Designing a minibinder against 5-hydroxyisourate hydrolase

A tyrosine near the C-terminus of 5-hydroxyisourate hydrolase offers a binder a broad aromatic surface. The site around it combines strands bearing leucines with loops rich in small and polar residues.

Target sequence: MSSASDISPLSTHVLNTGDGVPAQRMTLSLHRLEPRITVWSLVTVGSTNEDGRCPGLISRDAFTPGMYKMRFETQQYWESLGQSSFYPYVEIIFTITDVDQRLHVPLLISRFSYSTYRGS

Starting binder, a helical protein of 94 residues: SEREIERRLERLLREIEKAYEAGDDERFLRLFREFLREFHRYDPGNSFVAALLEMFSDLSEAQALALLRSQPEEFLQMLRNLLRRLRERRRRRQ

Backbone model:
């Protein structure tokens, strides 16, 4: 269990579809909603690696049912490439009910659009 | 050969553009997937293409069509960029 199963139950993959490359070095953060007081609590902050992934977003023990928000600093990313973005950032909000399944929440970006979907 | 695969991808892209112009979304998706598979066979080290292939294979047919329909021009431009970079890489190796 401890060796090969250290995979985060929640994953993302940021692809720069406009340019056809992974979106590397993009800052992102994961928050969980505290429903009693309606406050977003920070779970992790990270950045995408050279493949556009961010390993270790959350541990199994911390992954509980609730509402989560993933925030991507897309404008900072585009500015690092000398370009601008219509969207200053992107937030994807989703609800978790079955914590035993792995969840994949990728982000496809261009300067003028973004898409996401729920994978596994 | 490298030039033969490049020409196949060029033909596929032209057919994809025709499918888009005709509003034939199912043909667009089929050829789009074929382009990615052919590109991946040629350049399996391209992590972007590999990720996109995995992404589209994980979706149902309806979900894949919906994703493609959401921004078809962006996906077309993406394919053009992939082919352009493949051509540039070949020329530098010449």
């Amino acid at each position: 269990m401890s060796s090969a199963s250290d995979i985060s139950p929640l994953s993302t993959h940021v692809l720069n579809t406009g340019d056809g490359v992974p979106a590397q070095r993009m800052t992102l953060s994961l928050h969980r909603l505290e429903p009693r007081i309606t406050v977003w609590s920070l779970v992790t902050v990270g950045s995408t690696n050279e493949d556009g992934r961010c390993p270790g977003l959350i541990s199994r023990d911390a992954f509980t049912p609730g509402m989560y928000k993933m925030r991507f600093e897309t404008q900072q990313y585009w500015e690092s490439l000398g370009q601008s973005s219509f969207y200053p950032y992107v937030e994807i909000i989703f609800t978790i009910t079955d914590v035993d399944q792995r969840l994949h929440v990728p982000l496809l970006i261009s300067r003028f659009s973004y898409s996401t979907y729920r994978g596994s | 050969s490298e030039r033969e695969i490049e020409r196949r991808l060029e033909r596929l892209l032209r057919e994809i553009e025709k499918a888009y112009e005709a509003g034939d979304d199912e043909r667009f998706l089929r050829l789009f997937r074929e382009f990615l598979r052919e590109f991946h066979r040629y350049d399996p080290g391209n992590s972007f293409v590999a990720a996109l292939l995995e992404m589209f294979s994980d979706l149902s047919e309806a979900q894949a069509l919906a994703l493609l329909r959401s921004q078809p021009e962006e996906f077309l431009q993406m394919l053009r960029n992939l082919l352009r970079r493949l051509r540039e890489r070949r020329r530098r190796r010449q």

All structures and outcomes here are computed by a predictive model, and none is measured in an experiment. Each round edits the reference, meaning the best design so far, and an edit is carried forward only if predicted binding is improved.

Round 1. L67M changes a leucine in binder helix 4 that rests against target Leu108 and that tyrosine, Tyr117. Predicted binding is unchanged. Methionine keeps the Tyr117 contact but loses Leu108, suggesting some latitude in the shape of the hydrophobic side chain here.

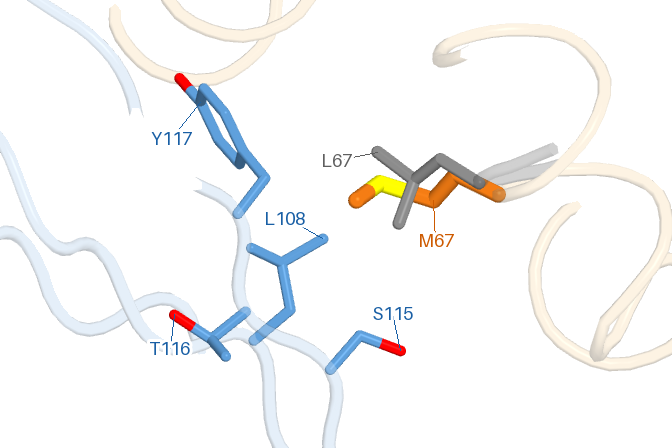
L67M is shown with the old side chain in gray, the new one in orange, and target Leu108, Ser115, Thr116 and Tyr117 in blue. Only one of the repeated predictions is pictured each time, with dashes for its possible hydrogen bonds; the discussion ignores those that don't recur across predictions.

Round 2. E2D shortens binder Glu2, in helix 1, which has no stable contact with the target. The edit leaves predicted binding about the same. Aspartate makes no lasting contact either and preserves the charge, so the interface probably feels little difference.

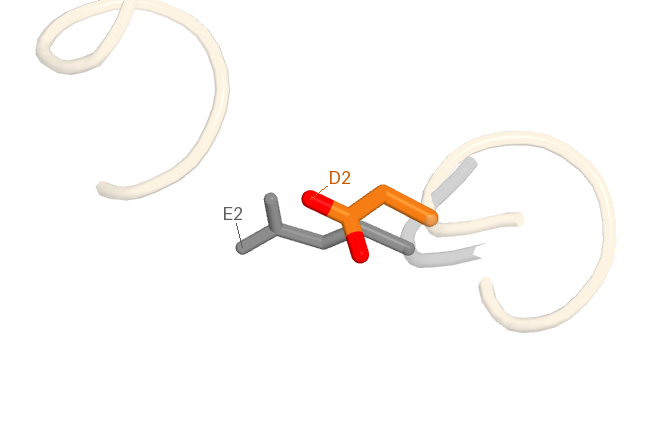
E2D is shown with no target residue close enough to draw.

Round 3. In binder helix 5, F75M replaces a phenylalanine that only grazes target Leu108. Predicted binding holds steady. Methionine has no persistent target contact, and the ring's marginal contact apparently counts for little in this reference.

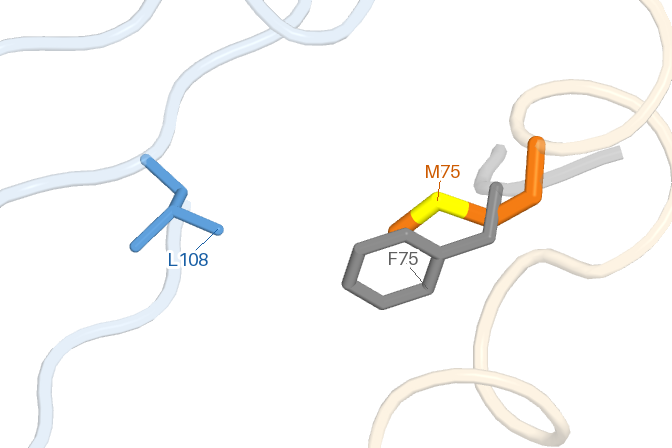
F75M is shown beside target Leu108.

Round 4. A51Q puts a longer, polar side chain in binder helix 3, where Ala51 lies against target Leu15. Predicted binding is essentially unchanged. Glutamine touches target His13, Leu15 and Arg53, and hydrogen-bonds to His13, Arg53 and the backbone of Asp51. These additions bring no evident gain, perhaps because ordering a flexible side chain and stripping away its water offset them.

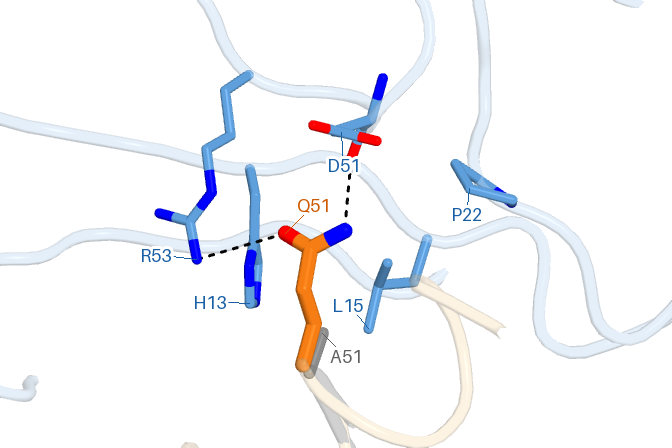
A51Q appears among target His13, Leu15, Pro22, Asp51 and Arg53.

Round 5. E74D removes a methylene from binder Glu74, a helix 5 residue that brushes target Thr17, Ser110 and Ser113. Predicted binding is improved, and this design becomes the reference. Aspartate sits against Ser110 and hydrogen-bonds to both serines, so the shorter chain probably positions the carboxylate better for their hydroxyls. Meanwhile, binder Gln71 switches a hydrogen bond from target Ser113 to Thr17, and binder Phe48 loses its contact with that threonine.

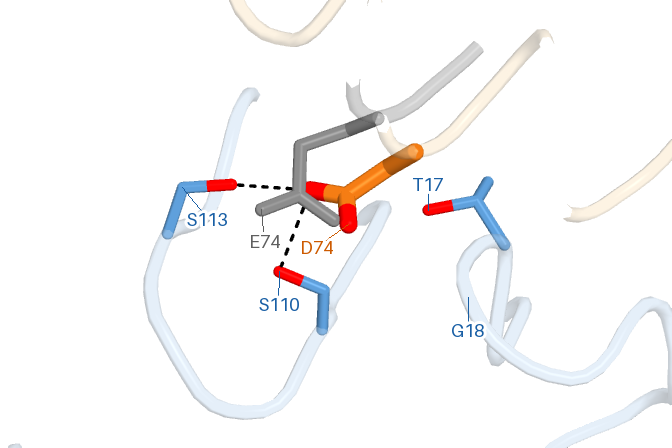
E74D is shown with target Thr17, Gly18, Ser110 and Ser113.

Round 6. R89A trims binder Arg89, farther along helix 5 and without a regular partner on the target. There is no appreciable change in predicted binding. Alanine also stays out of contact. A salt bridge between binder Glu54 and target Arg53 disappears, which suggests that this pairing contributes little.

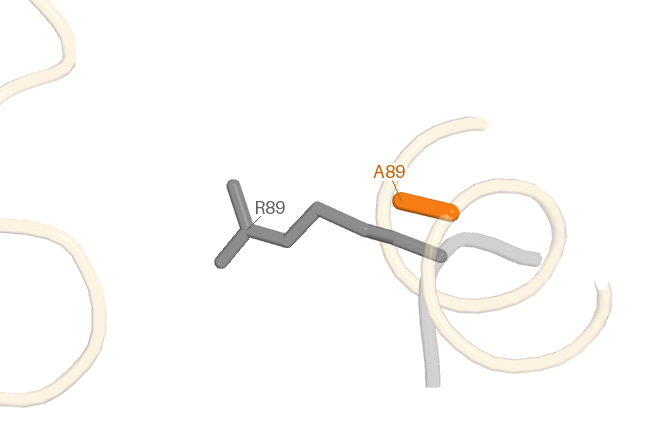
R89A appears with no target residue near enough to include.

Round 7. Q71K edits a binder loop, where Gln71 hydrogen-bonds to target Thr17, Ser115 and the backbone of Leu108. Predicted binding is reduced. Lysine retains only the Ser115 bond, plausibly because an amide can both donate and accept hydrogen bonds whereas an ammonium group only donates. Binder Phe48 regains target Thr17, but binder Leu67 and Asp74 lose packing against target Tyr117 and Ser110, respectively, and binder Ser70 loses its bond to target Ser115.

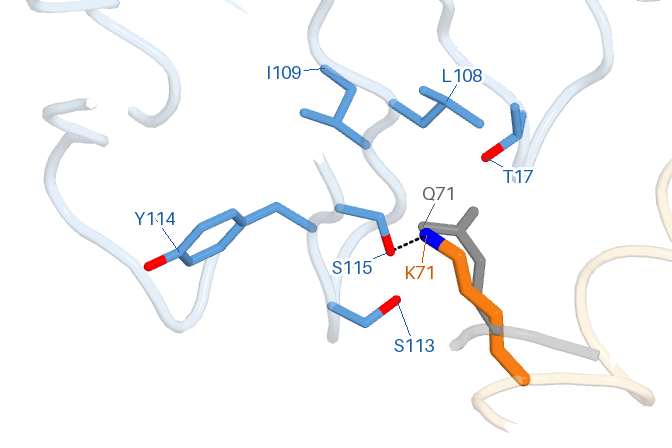
Q71K is shown with target Thr17, Leu108, Ile109, Ser113, Tyr114 and Ser115.

Round 8. F48L swaps a ring for a branched side chain in binder helix 3, where Phe48 lies across target Leu15, Gly20, Val21 and Pro22. Predicted binding is sharply reduced. Leucine misses Pro22 while still reaching the others. A flat aromatic face likely covers this patch better, since such rings fit well against proline and the exposed backbone at glycine.

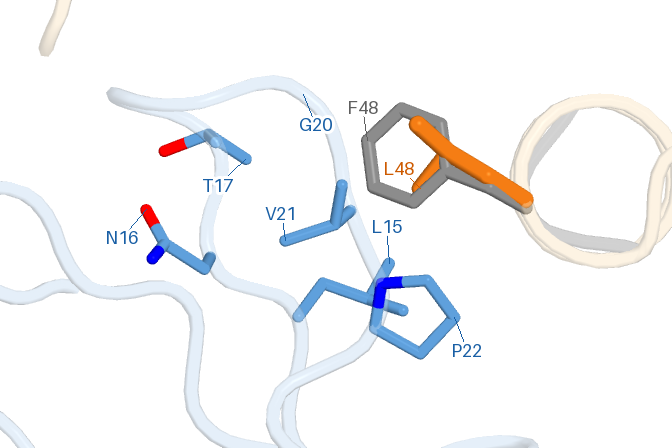
F48L appears against target Leu15, Asn16, Thr17, Gly20, Val21 and Pro22.

Round 9. L82I moves the branch point of binder Leu82, a helix 5 residue in light contact with target Gly20. The result is reduced predicted binding. Isoleucine makes no steady target contact, though so faint a loss hardly explains the outcome. Branching next to the backbone may suit the helix less well.

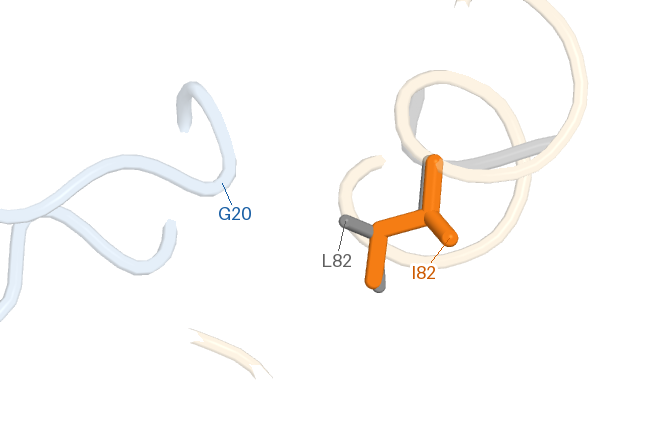
L82I is shown near target Gly20.

Round 10. F48Y adds a hydroxyl to the binder ring that covers target Leu15, Gly20, Val21 and Pro22. With this edit predicted binding is improved, and Tyr48 joins Asp74 in the reference. Tyrosine preserves the packing and adds a hydrogen bond to the backbone of target Asn16, the likely source of the gain. Binder Asp74 also settles against target Thr17, while binder Ala51 leaves target Leu15 and the salt bridge from binder Glu54 to target Arg53 is lost.

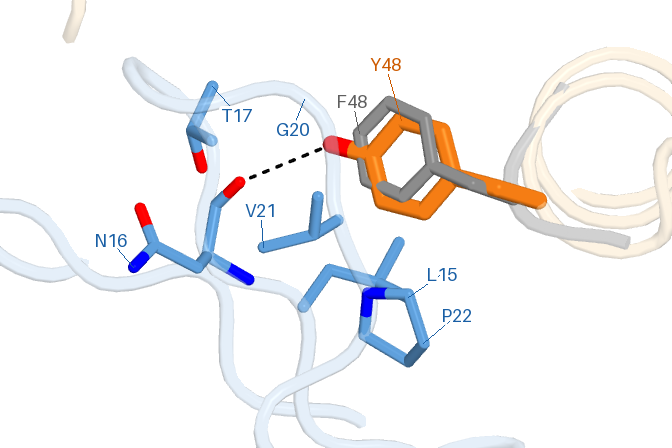
F48Y is shown with target Leu15, Asn16, Thr17, Gly20, Val21 and Pro22.

Round 11. F39Y makes the same chemical change in binder helix 2, at a residue with no sustained target contact. Predicted binding stays level. The tyrosine finds no target partner either, so its hydroxyl presumably adds nothing to the interface.

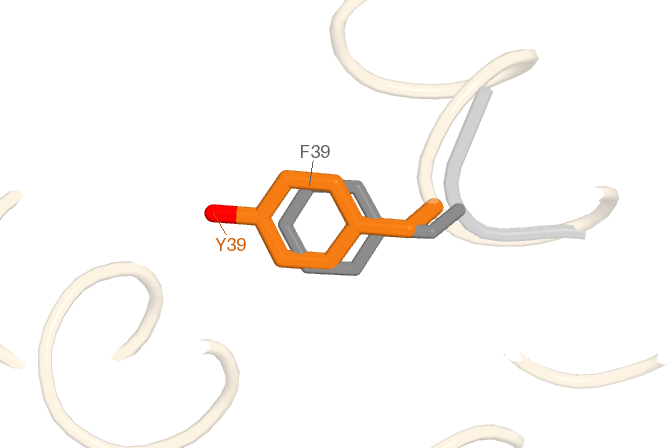
F39Y is shown with no target residue in drawing range.

Round 12. L86M alters binder Leu86, a helix 5 residue that does not consistently meet the target. Predicted binding is unchanged. Methionine likewise remains off the interface, where exchanging these similarly sized hydrophobic residues seems to be tolerated.

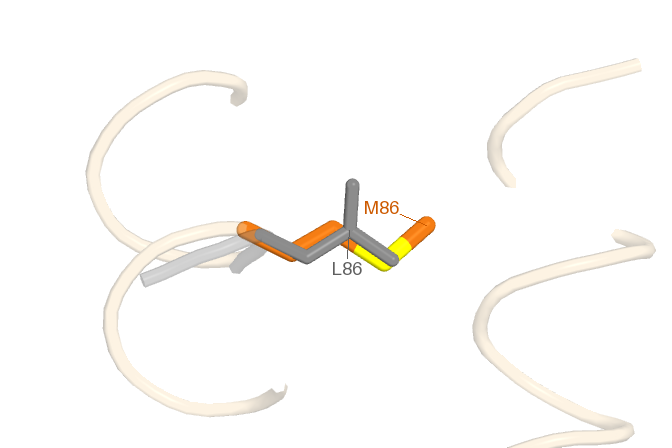
L86M appears without target residues, as none is close enough.

Round 13. F75L returns to binder Phe75, which in the current reference presses against target Thr17 and Leu108. Predicted binding is greatly reduced. Leucine only skims Thr17, binder Gln71 loses its bond to the target Leu108 backbone, and binder Asp74 comes away from target Thr17. Methionine is tolerated in round 3, but that reference lacks E74D and F48Y and its ring is scarcely engaged. The ring may matter more now, or leucine may fit worse than flexible methionine; these rounds cannot separate the two explanations.

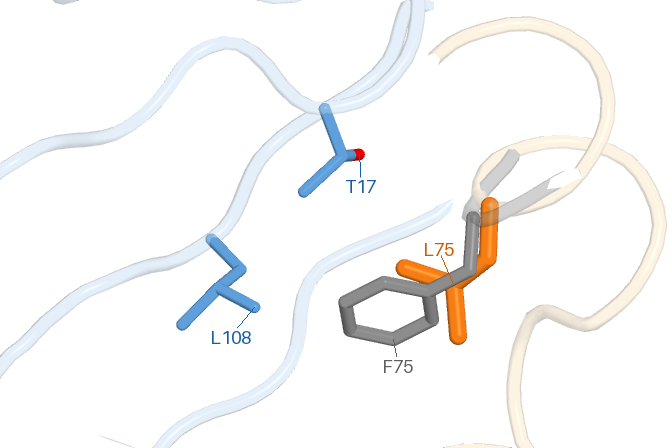
F75L is shown beside target Thr17 and Leu108.

Round 14. R85Q replaces binder Arg85, which reaches from helix 5 to hydrogen-bond with the backbone of target Asp19 and Gly20. The edit leaves predicted binding much reduced. Glutamine merely brushes Gly20, and a new contact between binder Leu52 and target Leu15 does not compensate. Arginine's length and charged tip probably let it engage backbone carbonyls that glutamine cannot reach.

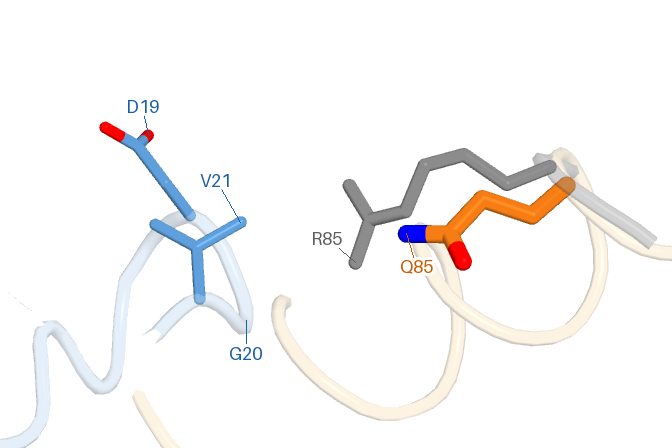
R85Q is shown with target Asp19, Gly20 and Val21.

Round 15. L68V shrinks binder Leu68, a helix 4 residue lacking any stable target contact. Predicted binding is about the same. Valine makes none either, consistent with a position that has little role in recognition despite lying next to binder Leu67.

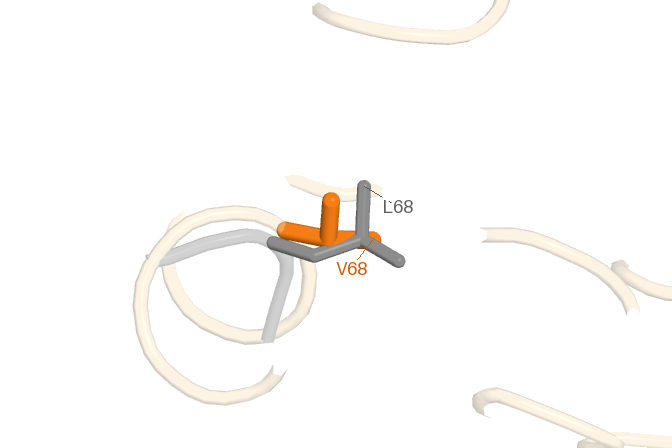
L68V is shown with no target residue near enough to draw.

Round 16. R85M puts a long nonpolar chain in place of binder Arg85 and its hydrogen bonds to the backbone of target Asp19 and Gly20. Predicted binding is strongly reduced. Methionine holds no steady contact with the target. Together with round 14, this suggests that the position needs both reach and hydrogen-bond donors, perhaps helped by positive charge.

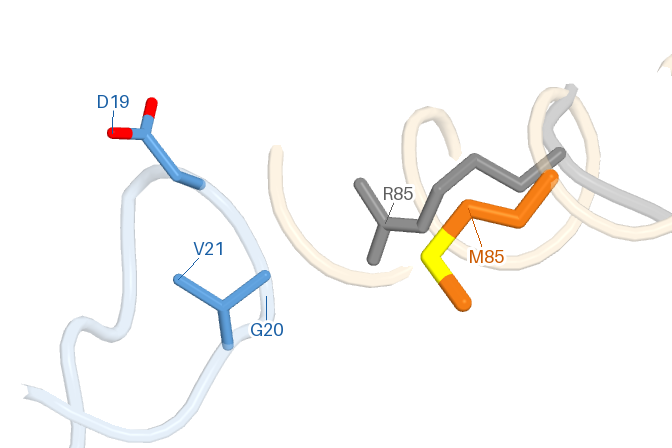
R85M appears near target Asp19, Gly20 and Val21.

Round 17. D74N neutralizes binder Asp74, which now lies against target Thr17 and hydrogen-bonds to Ser110. Predicted binding is reduced. Yet asparagine keeps those contacts and adds a bond to target Ser113, while binder Leu52, Met55 and Gln71 gain packing against target Leu15, Pro106 and Thr17, respectively. The contacts do not explain the result. One possibility is that a charged carboxylate, held on a short chain, accepts stronger hydrogen bonds than the amide.

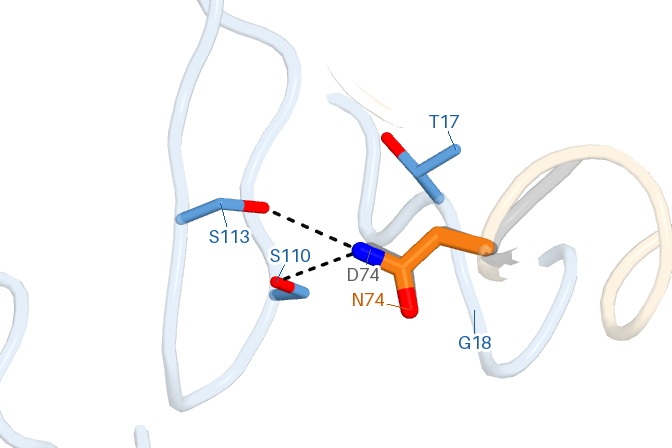
D74N is shown with target Thr17, Gly18, Ser110 and Ser113.

Round 18. Y48R substitutes arginine for binder Tyr48, which spans target Leu15, Gly20, Val21 and Pro22 and bonds to the Asn16 backbone. Predicted binding is reduced by a wide margin. The binder can no longer be placed reliably on the target, so no new contacts can be assigned. A flexible, charged chain is probably a poor match for this largely nonpolar patch.

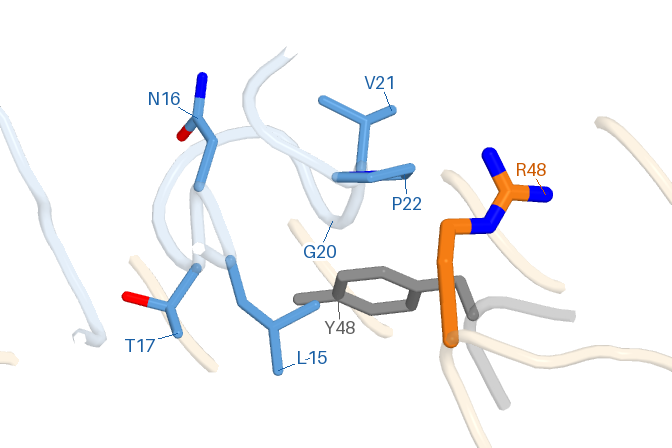
Y48R is shown with target Leu15, Asn16, Thr17, Gly20, Val21 and Pro22.

The best design carries E74D and F48Y. Its predicted binding is greatly improved over the start, and its interface is modelled with confidence.

Final sequence: SEREIERRLERLLREIEKAYEAGDDERFLRLFREFLREFHRYDPGNSYVAALLEMFSDLSEAQALALLRSQPEDFLQMLRNLLRRLRERRRRRQ

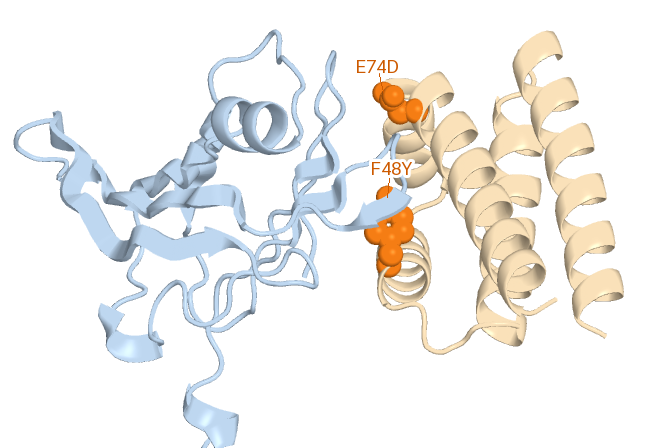
The final complex is shown with the target in pale blue, the binder in pale orange, and the side chains changed by E74D and F48Y as orange spheres.

The predictions favor a binder that grips the target from Leu15 to Pro22 while also engaging the stretch from Leu108 to Tyr117. Binder position 48 calls for an aromatic ring, preferably tyrosine, which also bonds to the target Asn16 backbone. Position 85 favors arginine, reaching the backbone of target Asp19 and Gly20. Position 74 does best with the short, charged aspartate beside target Ser110, and position 71 with glutamine, bonding to target Ser115 and the Leu108 backbone. In this setting, position 75 favors phenylalanine against target Thr17 and Leu108. Binder Met55, Leu59 and Leu67 supply hydrophobic cover for target Tyr117, although only Leu67 is tested.

The edits to avoid, by these predictions, are leucine in place of the rings at binder positions 48 and 75, positive charge at 48 or 71, a longer or neutral side chain at 74, isoleucine at 82, and shorter, uncharged replacements for Arg85. Edits away from the interface make little modelled difference, and extra contacts alone do not ensure improved predicted binding.